Antibody variants against mouse cystatin-F

This site on mouse cystatin-F, a cysteine protease inhibitor, posed a problem of mixed chemistry. Its strands exposed leucine, methionine and tyrosine beside glutamate and lysine, and the neighbouring loops carried charges of both signs. An antibody had to cover the nonpolar surface without leaving charged groups buried and unpaired.

Target sequence: ARPPDFCSKDLISSVKPGFPKTIETNNPGVLKAARHSVEKFNNCTNDIFLFKESHVSKALVQVVKGLKYMLEVKIGRTTCRKTMHHQLDNCDFQTNPALKRTLYCYSEVWVIPWLHSFEVPVLLCQ

Starting antibody Fv: VH: QVQLQQSGPRLVRPSQTLSLTCAISGDSVDNRRATWSWIRQSPSRGLEWLGRTFYMLSWFNEYAVSVKSRITVNPDTSRNQFTLQLNSVTPEDTALYYCARSPIQLGDPILDYWGQGTLVTVSS VL: QSALTQPASVSGSPGQSITISCTGTSSDVELLEDVTWYQQHPDKAPKVLLYYVSRRASGVSSRFSGSKSGNTASLTISGLQAEDQADYHCSSRVRNGPVVFGGGTKLTVL

In silico complex, binder last:
Amino acid sequence: ARPPDFCSKDLISSVKPGFPKTIETNNPGVLKAARHSVEKFNNCTNDIFLFKESHVSKALVQVVKGLKYMLEVKIGRTTCRKTMHHQLDNCDFQTNPALKRTLYCYSEVWVIPWLHSFEVPVLLCQ
Amino acid sequence: QVQLQQSGPRLVRPSQTLSLTCAISGDSVDNRRATWSWIRQSPSRGLEWLGRTFYMLSWFNEYAVSVKSRITVNPDTSRNQFTLQLNSVTPEDTALYYCARSPIQLGDPILDYWGQGTLVTVSS
Amino acid sequence: QSALTQPASVSGSPGQSITISCTGTSSDVELLEDVTWYQQHPDKAPKVLLYYVSRRASGVSSRFSGSKSGNTASLTISGLQAEDQADYHCSSRVRNGPVVFGGGTKLTVL
């Protein structure tokens, strides 16, 4: 699947960053960043089914202009079709070997808390 | 410009381990925007992807089911190279072996830079 | 067994158009969207010709075009020239690895 054009944009921060630090993979910010990552994957690809994050294996966080999460996240195809109105929390992973697909992704997620916003400037899945 | 230079022995006896090295210039083996693969080519099987290694926050490997029990692909960041080890070879492993780079994009299977190839003969 | 099937050989005369097919099995149809075509001259490594079904790599002549219908991708070479004589390989992502190749097609220019 090919991403839409908006999925290749880069972000540049003018704020001097702190050092990246290891953060617990079950941290709520990490879990939210993982969800943002898979939402971008779904918006940027043409699979019939939605993907959902299944496991964060490693996470770093860095102080920038906000917080930048760097994630190793495993995502999997679900049984929910993109054309239906689904909440990802309610989507079960595929178990049929013919339809099962797992991808391993590196993502960077910028959370800007005072703007109640986020961006996913880097998403590399394979 | 990215270049991949292969090295390793061209004759291997059956039951031994085939070992090849791919040295990288113009890129880094730990570049998160690339993966590093081994492919082989024979008259009977055509081109056959064997496996790859790549870096995110940790190192990952993926191997073709057909060779998964016998293959290891290892990166070496200090020498900027990656290696293939294929154990317990038979004459059916005789092939022209290539290393190759694939840029990481969502779902992209492109192998954009290839090594020069190494013909490995497995014979007693 | 290959998940991608190509004809073993195809031939044509200079100036003609030829088409090389690459067909996925039914279990792999969803993964055929990312089809890549490689050209390989004798004693050389493969070179990317087309990717994402129909996009030409840098420096590739517009005589090379690609398309897809259902689970079959096609490479078409128009205005066939002697230097087009080579092996042509398709590849795609399938369930058992990041890349699988077709069996290859030898193009002979008569």
């Amino acid at each position: 699947a090919r991403p839409p054009d908006f999925c290749s944009k880069d972000l540049i921060s003018s704020v001097k960053p702190g050092f990246p630090k290891t953060i617990e993979t079950n941290n709520p910010g990490v879990l939210k960043a993982a969800r943002h990552s898979v939402e971008k994957f779904n918006n940027c690809t043409n699979d019939i089914f939605l993907f959902k994050e299944s496991h964060v294996s490693k996470a770093l966080v860095q102080v920038v202009k906000g917080l930048k999460y760097m994630l190793e996240v495993k995502i999997g195809r679900t049984t929910c079709r993109k054309t239906m109105h689904h909440q990802l929390d309610n989507c079960d992973f595929q178990t049929n070997p013919a339809l099962k697909r797992t991808l391993y992704c590196y993502s960077e997620v910028w959370v800007i808390p005072w703007l109640h916003s986020f961006e996913v400037p880097v998403l590399l899945c394979q | 410009q990215v270049q991949l230079q292969q090295s390793g022995p061209r004759l291997v006896r059956p039951s031994q381990t085939l070992s090849l090295t791919c040295a990288i210039s113009g890129d880094s083996v730990d570049n998160r925007r690339a993966t590093w693969s081994w492919i082989r080519q024979s008259p009977s099987r055509g081109l056959e992807w064997l496996g790859r290694t790549f870096y995110m926050l940790s190192w990952f490997n993926e191997y073709a089911v057909s060779v998964k029990s016998r293959i290891t692909v290892n990166p070496d960041t200090s020498r900027n190279q990656f290696t293939l080890q294929l154990n317990s070879v038979t004459p059916e492993d005789t092939a022209l072996y290539y290393c190759a780079r694939s840029p990481i994009q969502l779902g992209d299977p492109i192998l954009d830079y290839w090594g020069q190839g190494t013909l490995v003969t497995v014979s007693s | 067994q290959s998940a991608l099937t190509q004809p073993a050989s195809v031939s044509g005369s200079p100036g003609q158009s030829i088409t090389i097919s690459c067909t996925g099995t039914s279990s792999d149809v969803e993964l055929l969207e990312d089809v890549t075509w490689y050209q390989q001259h004798p004693d050389k490594a493969p070179k990317v010709l087309l990717y994402y079904v129909s996009r030409r790599a840098s420096g590739v002549s517009s005589r090379f075009s690609g398309s897809k219908s259902g689970n079959t991708a096609s490479l078409t070479i128009s205005g066939l020239q002697a230097e087009d004589q080579a092996d042509y390989h398709c590849s795609s992502r399938v369930r058992n690895g990041p890349v699988v190749f077709g069996g290859g097609t030898k193009l002979t220019v008569l």

Every structure and binding outcome described here was computed, and none was measured. H: and L: mark the antibody's heavy and light chains, target residues have no prefix, and numbering is sequential along each chain. Each variant was built on and compared with the baseline, the best design up to that point.

1. With H:R32→F, H:F54→T, H:S58→H and L:E30→D, computed binding went down sharply. In the starting design, H:R32 lay against Y106, H:F54 against Q126, H:S58 hydrogen-bonded to E72, and L:E30 formed a salt bridge with R77. The variant could not be placed reliably, so the loss could not be traced to any one of these.

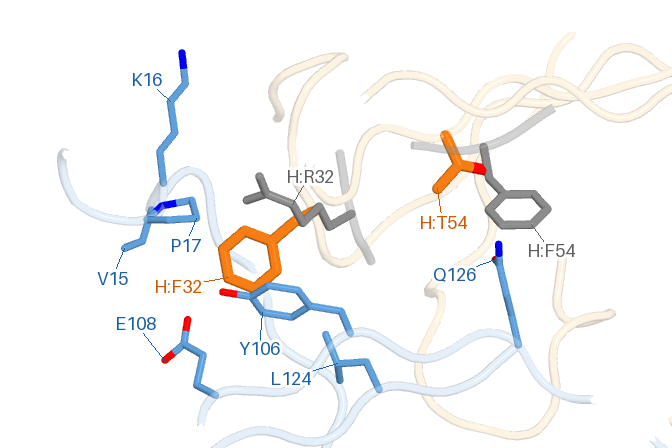
H:R32→F and H:F54→T are shown with old side chains in gray, new ones in orange, and target residues including Y106, L124 and Q126 in blue. Here and below, any dashes link polar atoms that lie close in one sampled model; some don't hold up in repeat predictions, and the text doesn't count them.

2. H:R32→I, H:M56→R, H:L57→W and L:D34→L were predicted to weaken binding greatly. H:M56 and H:L57, in CDR-H2, had covered the strands around E72 and Y106. A charge and a bulky indole may have fitted that surface poorly, but there was no dependable model to confirm it.

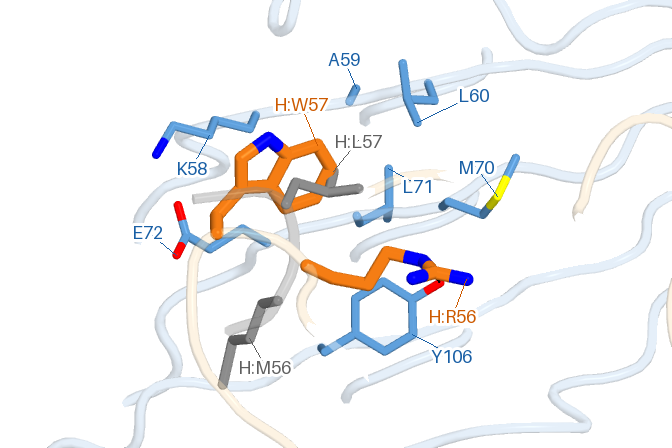
H:L57→W and H:M56→R appear with K58, L60, E72 and Y106.

3. The variant with H:F60→H, H:Q105→D and H:L106→G was superior by the score and became the baseline. The imidazole of H:H60 stayed against E72 and added a hydrogen bond that phenylalanine could not make. The new CDR-H3 residues only grazed the target. Elsewhere, H:L57 reached M70 but lost its backbone hydrogen bond to K58, and the L:E30 salt bridge broke.

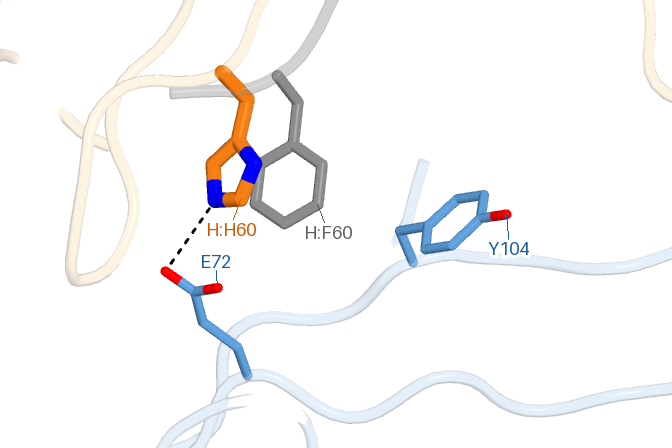
H:F60→H is drawn beside E72 and Y104.

4. H:M56→L, H:H60→F, H:I104→M and H:D105→Q left computed binding about level, and the baseline stood. The shorter H:L56 no longer reached Q126, and H:F60 exchanged the E72 hydrogen bond for contact with Y104. Possibly in compensation, H:M104 added contact with C125, while H:Q105 hydrogen-bonded to S8 and the backbones of L123 and C125.

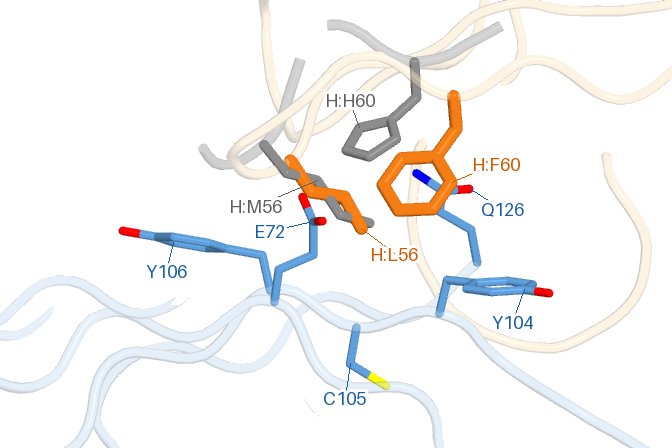
H:M56→L and H:H60→F are shown with E72, Y104, Y106 and Q126.

5. H:A34→V, H:L57→M and H:I104→M gave a variant far inferior by the score. Both methionines kept their predecessors' partners, and H:V34 made no consistent contact. The antibody shifted, however, and H:R52, H:F54 and H:M56 all let go of Q126, although H:T35 gained it. Contacts at the replaced positions did not explain so large a drop.

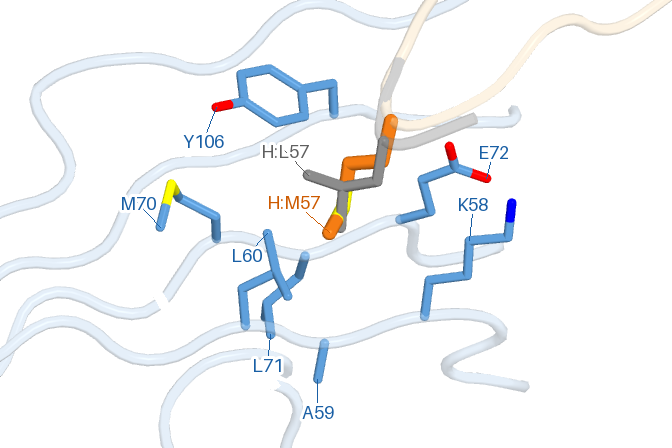
H:L57→M appears among K58, L60, M70, E72 and Y106.

6. After H:N31→S, H:M56→L, H:H60→F and H:D105→Q, predicted binding was essentially unchanged, and none was kept. H:L56 again missed Q126, H:F60 lacked the E72 hydrogen bond, and H:S31 stayed off the target. Two of variant 3's replacements had now been reversed twice without evident cost, hinting that H:L106→G mattered, though it was never tested alone.

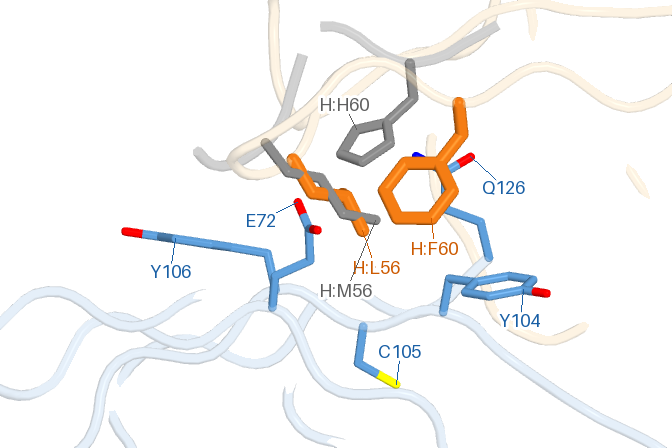
H:M56→L and H:H60→F are drawn against E72, Y104, C105 and Q126.

7. H:L57→M, H:I104→M and L:R95→G were predicted to strengthen binding, and all three entered the baseline. L:G95 gave up arginine's hydrogen bond to the P97 backbone. The antibody shifted, gaining hydrogen bonds from the backbone of H:M57 to K58, of H:R32 to Q126 and of H:G106 to R101. Since variant 5 had the same methionines, the difference lay in adding L:G95, omitting H:V34, or both. Removing an arginine near K100 and R101 may have eased repulsion.

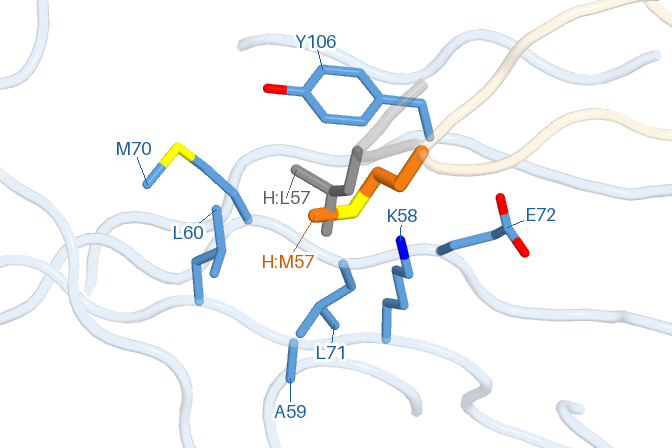
H:L57→M is shown with K58, M70, L71, E72 and Y106.

8. H:S58→T, H:H60→F, H:G106→T and H:P109→S were together about equal to the baseline by the score and were not retained. H:T58 preserved serine's hydroxyl and its hydrogen bonding to E72, adding some packing. H:F60 lost its bond to E72, and H:T106 lost glycine's backbone bonds to R101 and C125. New light-chain contacts with A1 and R2 may have offset this.

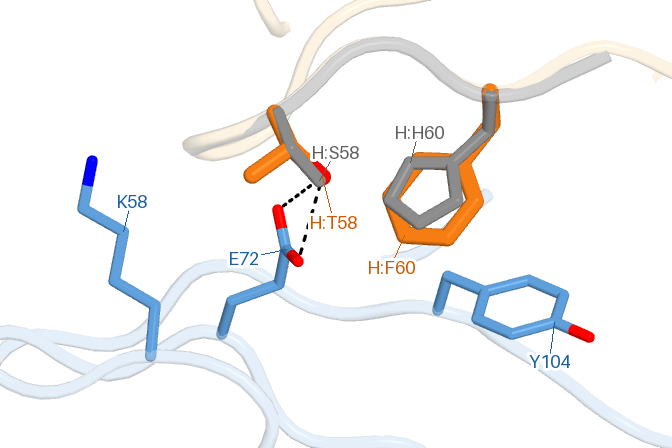
H:S58→T and H:H60→F appear beside K58, E72 and Y104.

9. With H:A34→V, H:G107→V and L:S54→K, computed binding went down. H:V107 settled against F41, R101 and L103 and bonded to R101 through its backbone, while the other two replacements made little or no contact. The trade was perhaps a poor one, because H:G106 lost its bonds to R101 and C125, and H:R33 left L124.

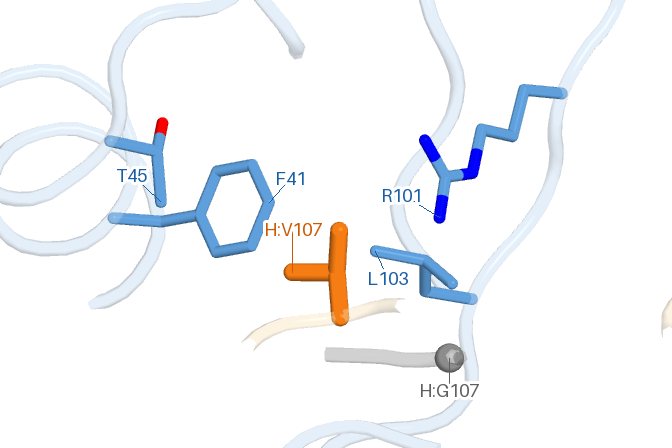
H:G107→V is drawn with F41, T45, R101 and L103.

10. The combination of H:R32→S, H:H60→R, L:R55→K and L:R93→W was far inferior by the score. H:R32 had touched Y106 and L124, H:H60 had bonded to E72, and L:R93 had rested on R101 despite their like charges. Offering E72 an arginine and removing one beside R101 made electrostatic sense, yet no trustworthy complex emerged.

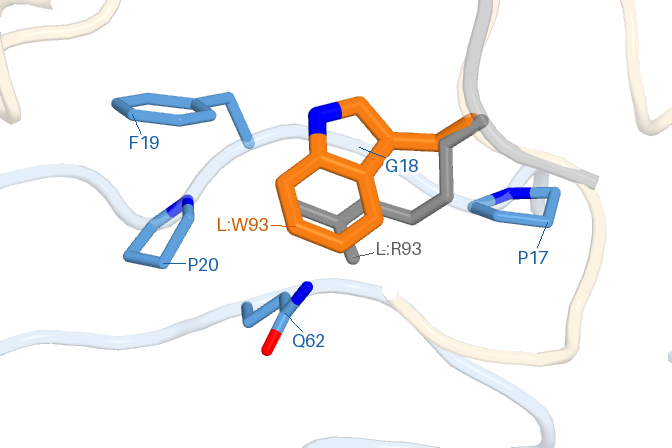
L:R93→W is shown with P17, F19, P20 and Q62, with the old binder superimposed on the new pose.

11. H:G106→W, H:G107→E, L:L31→M and L:N96→E made little difference to computed binding, so the baseline remained. In a shifted complex, the indole of H:W106 covered F41, T45, L103 and C125. That added burial may have been cancelled at L:E96, which lost asparagine's hydrogen bonds to the K100 and T102 backbones. H:E107 and L:M31 only brushed the target.

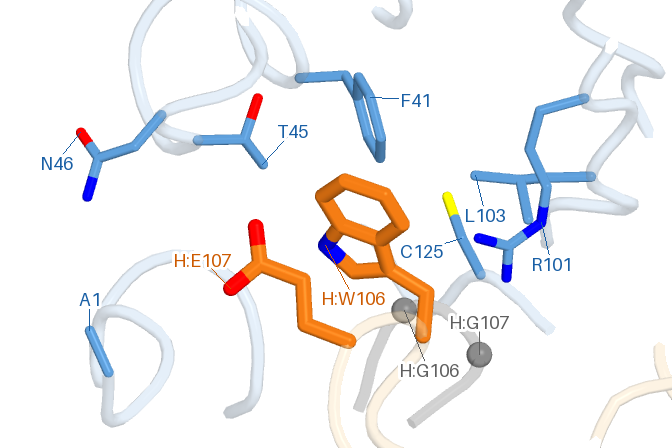
H:G106→W and H:G107→E appear with F41, T45, R101, L103 and C125.

12. H:F54→W, L:V29→M and L:N96→W were predicted to weaken binding severely. H:F54 had lain against Y104 and Q126, and L:N96 had engaged the stretch from K100 to T102. Either site might have been too cramped for tryptophan, but the modelled arrangement was too uncertain to tell.

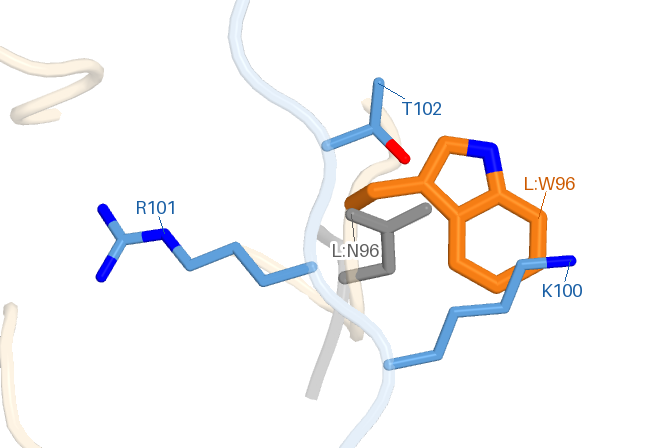
L:N96→W is drawn beside K100, R101 and T102.

13. H:G107→E, L:D28→N and L:Y52→W sent computed binding down. H:E107 formed a salt bridge with R101 but also approached D47, so repulsion may have eroded the benefit. L:W52 lost the contact that tyrosine had made with R2, and L:N28 had no regular partner.

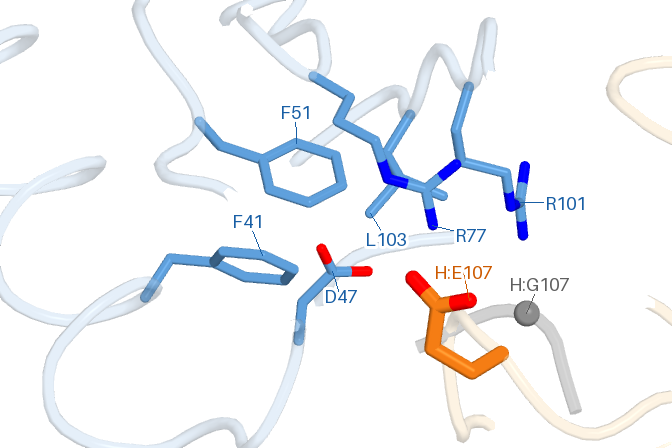
H:G107→E is shown among F41, D47, R77 and R101.

14. The variant carrying H:M56→L, H:H60→F and L:G95→S was inferior by the score. L:S95 hydrogen-bonded to the A98 backbone, but the antibody moved. Both H:R32 and H:L56 lost their hold on Q126, H:M57 left M70, and H:F60 made no hydrogen bond. The heavy-chain pair had been tolerated in variants 4 and 6, suggesting that the serine or the newer baseline made the difference.

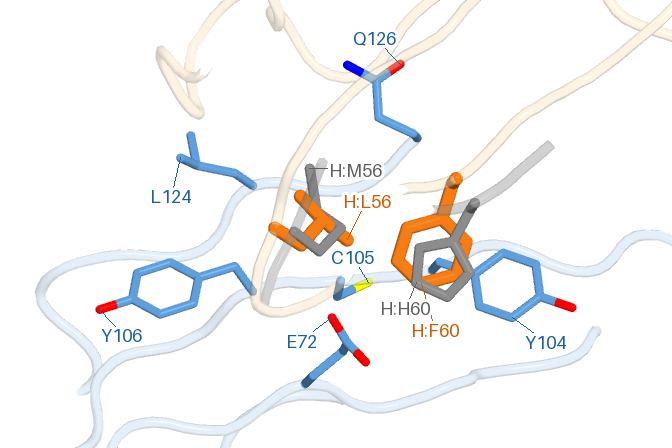
H:M56→L and H:H60→F appear with E72, Y104, Y106 and Q126.

15. With H:D30→N, H:A34→V, H:P103→G and H:G107→V, computed binding went up slightly, making this the baseline. The contacts did not explain it: H:N30 and H:G103 stayed off the target, the valines merely skimmed it, and H:G106 lost its bond to R101. Both valines had also been in variant 9, so exchanging rigid proline for glycine may have helped CDR-H3 accommodate them, although H:N30 or the absence of L:K54 could also have mattered.

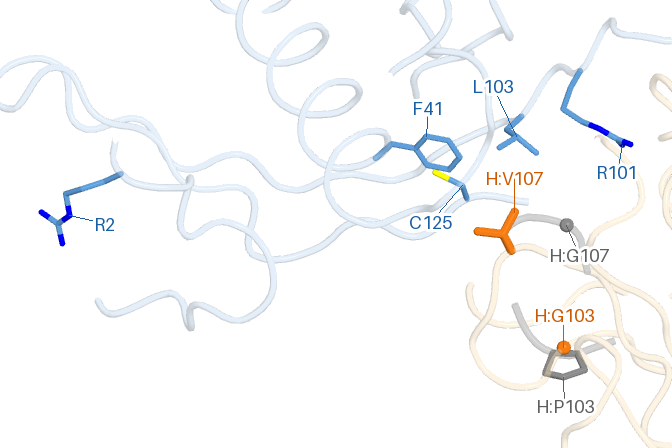
H:G107→V and H:P103→G are drawn with F41, R101, L103 and C125.

16. H:M56→L, H:M57→F and H:H60→F were predicted to weaken binding. H:F57 kept all of methionine's partners, while H:L56 lost Q126 and H:F60 lost the E72 hydrogen bond. Those losses may have counted for more on this baseline, or a rigid ring may have followed the strand surface less closely than a flexible chain.

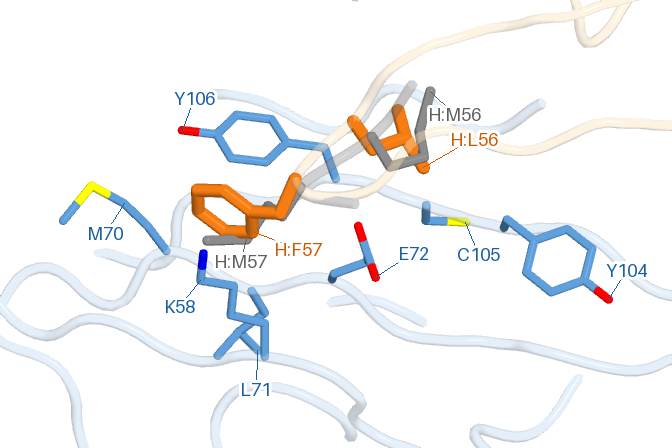
H:M57→F and H:M56→L are shown against K58, M70, E72, Y104 and Y106.

17. After H:M57→Y, L:E30→G and L:L31→N, computed binding went down steeply. H:Y57 no longer touched L60 or M70, L:G30 lost I48, and polar L:N31 moved to I48 from the F49 and L99 patch that leucine had covered. As the antibody shifted, H:R32, H:R33 and H:M56 also shed contacts. Reduced nonpolar burial by both chains was a plausible cause.

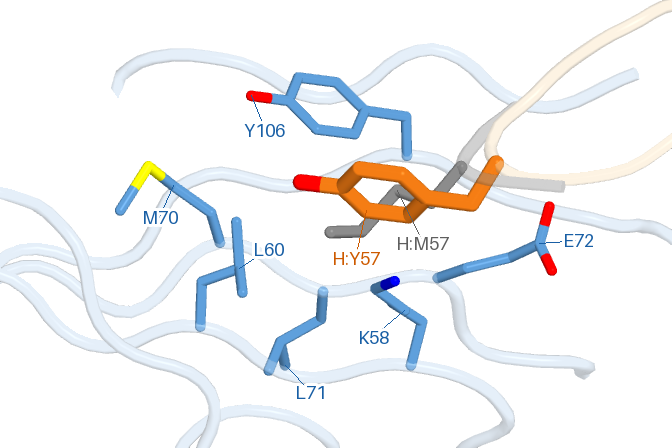
H:M57→Y appears beside K58, L60, M70, E72 and Y106.

18. H:R52→L, L:N96→Y and L:G97→E produced a variant inferior by the score. L:Y96 leaned on P97 and K100 but lacked asparagine's hydrogen bond to the T102 backbone, which may have suited a small amide better. H:L52 lost a marginal contact with Q126, L:E97 found no partner, and H:H60 stopped packing against E72.

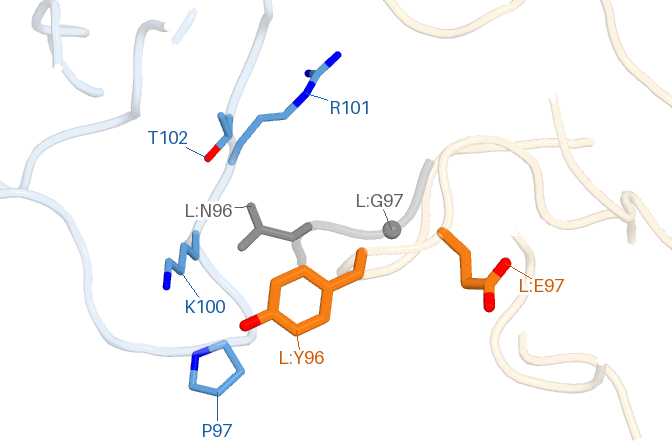
L:N96→Y and L:G97→E are drawn with P97, K100, R101 and T102.

19. H:M57→T, H:G106→K and L:G95→E were predicted to weaken binding greatly. No reliable placement was found. Short, branched threonine probably could not span methionine's patch, and the charges replacing two glycines at the target's surface may have added to the cost.

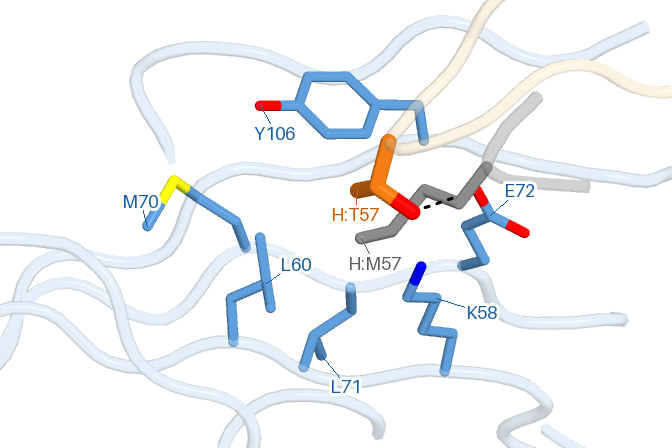
H:M57→T is shown with K58, L60, M70, L71, E72 and Y106.

The best design overall was variant 15, which was far superior to the start by the score and had a confidently predicted interface. It carried H:D30→N, H:A34→V, H:L57→M, H:F60→H, H:P103→G, H:I104→M, H:Q105→D, H:L106→G, H:G107→V and L:R95→G.

Final antibody Fv: VH: QVQLQQSGPRLVRPSQTLSLTCAISGDSVNNRRVTWSWIRQSPSRGLEWLGRTFYMMSWHNEYAVSVKSRITVNPDTSRNQFTLQLNSVTPEDTALYYCARSGMDGVDPILDYWGQGTLVTVSS VL: QSALTQPASVSGSPGQSITISCTGTSSDVELLEDVTWYQQHPDKAPKVLLYYVSRRASGVSSRFSGSKSGNTASLTISGLQAEDQADYHCSSRVGNGPVVFGGGTKLTVL

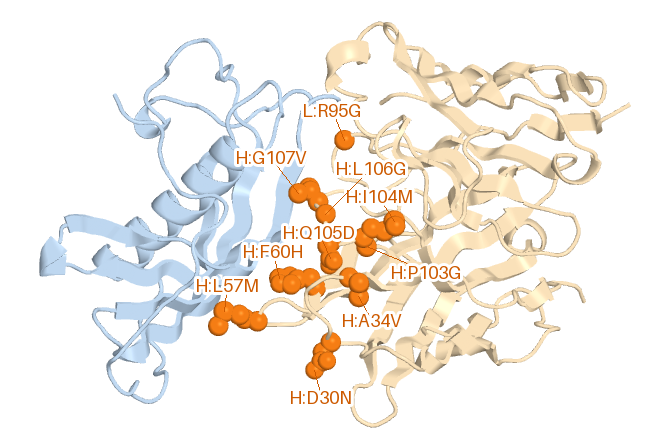
The whole final complex is shown with the target in pale blue, the binder in pale orange, and side chains that differ from the start as orange spheres.

The predictions favored an interface carried by CDR-H2, with flexible nonpolar side chains on the strands and hydrogen-bond donors around E72. H:M56 reached across Y104, Y106 and Q126, while H:M57 covered L60, M70 and L71. A small hydroxyl residue suited the position of H:S58, and H:H60 supplied another donor, although phenylalanine there and leucine in place of H:M56 were sometimes tolerated. Around this core, H:R32, H:R33, H:T35 and H:F54 enclosed Q126. On the light chain, the favored residues were nonpolar L:L31 against F49 and L99, the small amide of L:N96 at the T102 backbone, and L:G95 beside the basic loop. CDR-H3 accepted more varied sizes.

The predictions disfavored variants that replaced H:R32 or H:F54, put an aromatic ring or threonine in place of H:M57, introduced arginine at H:M56 or H:H60, or made L:N96 aromatic. Because replacements always came in groups, each of these preferences remained an inference about its position.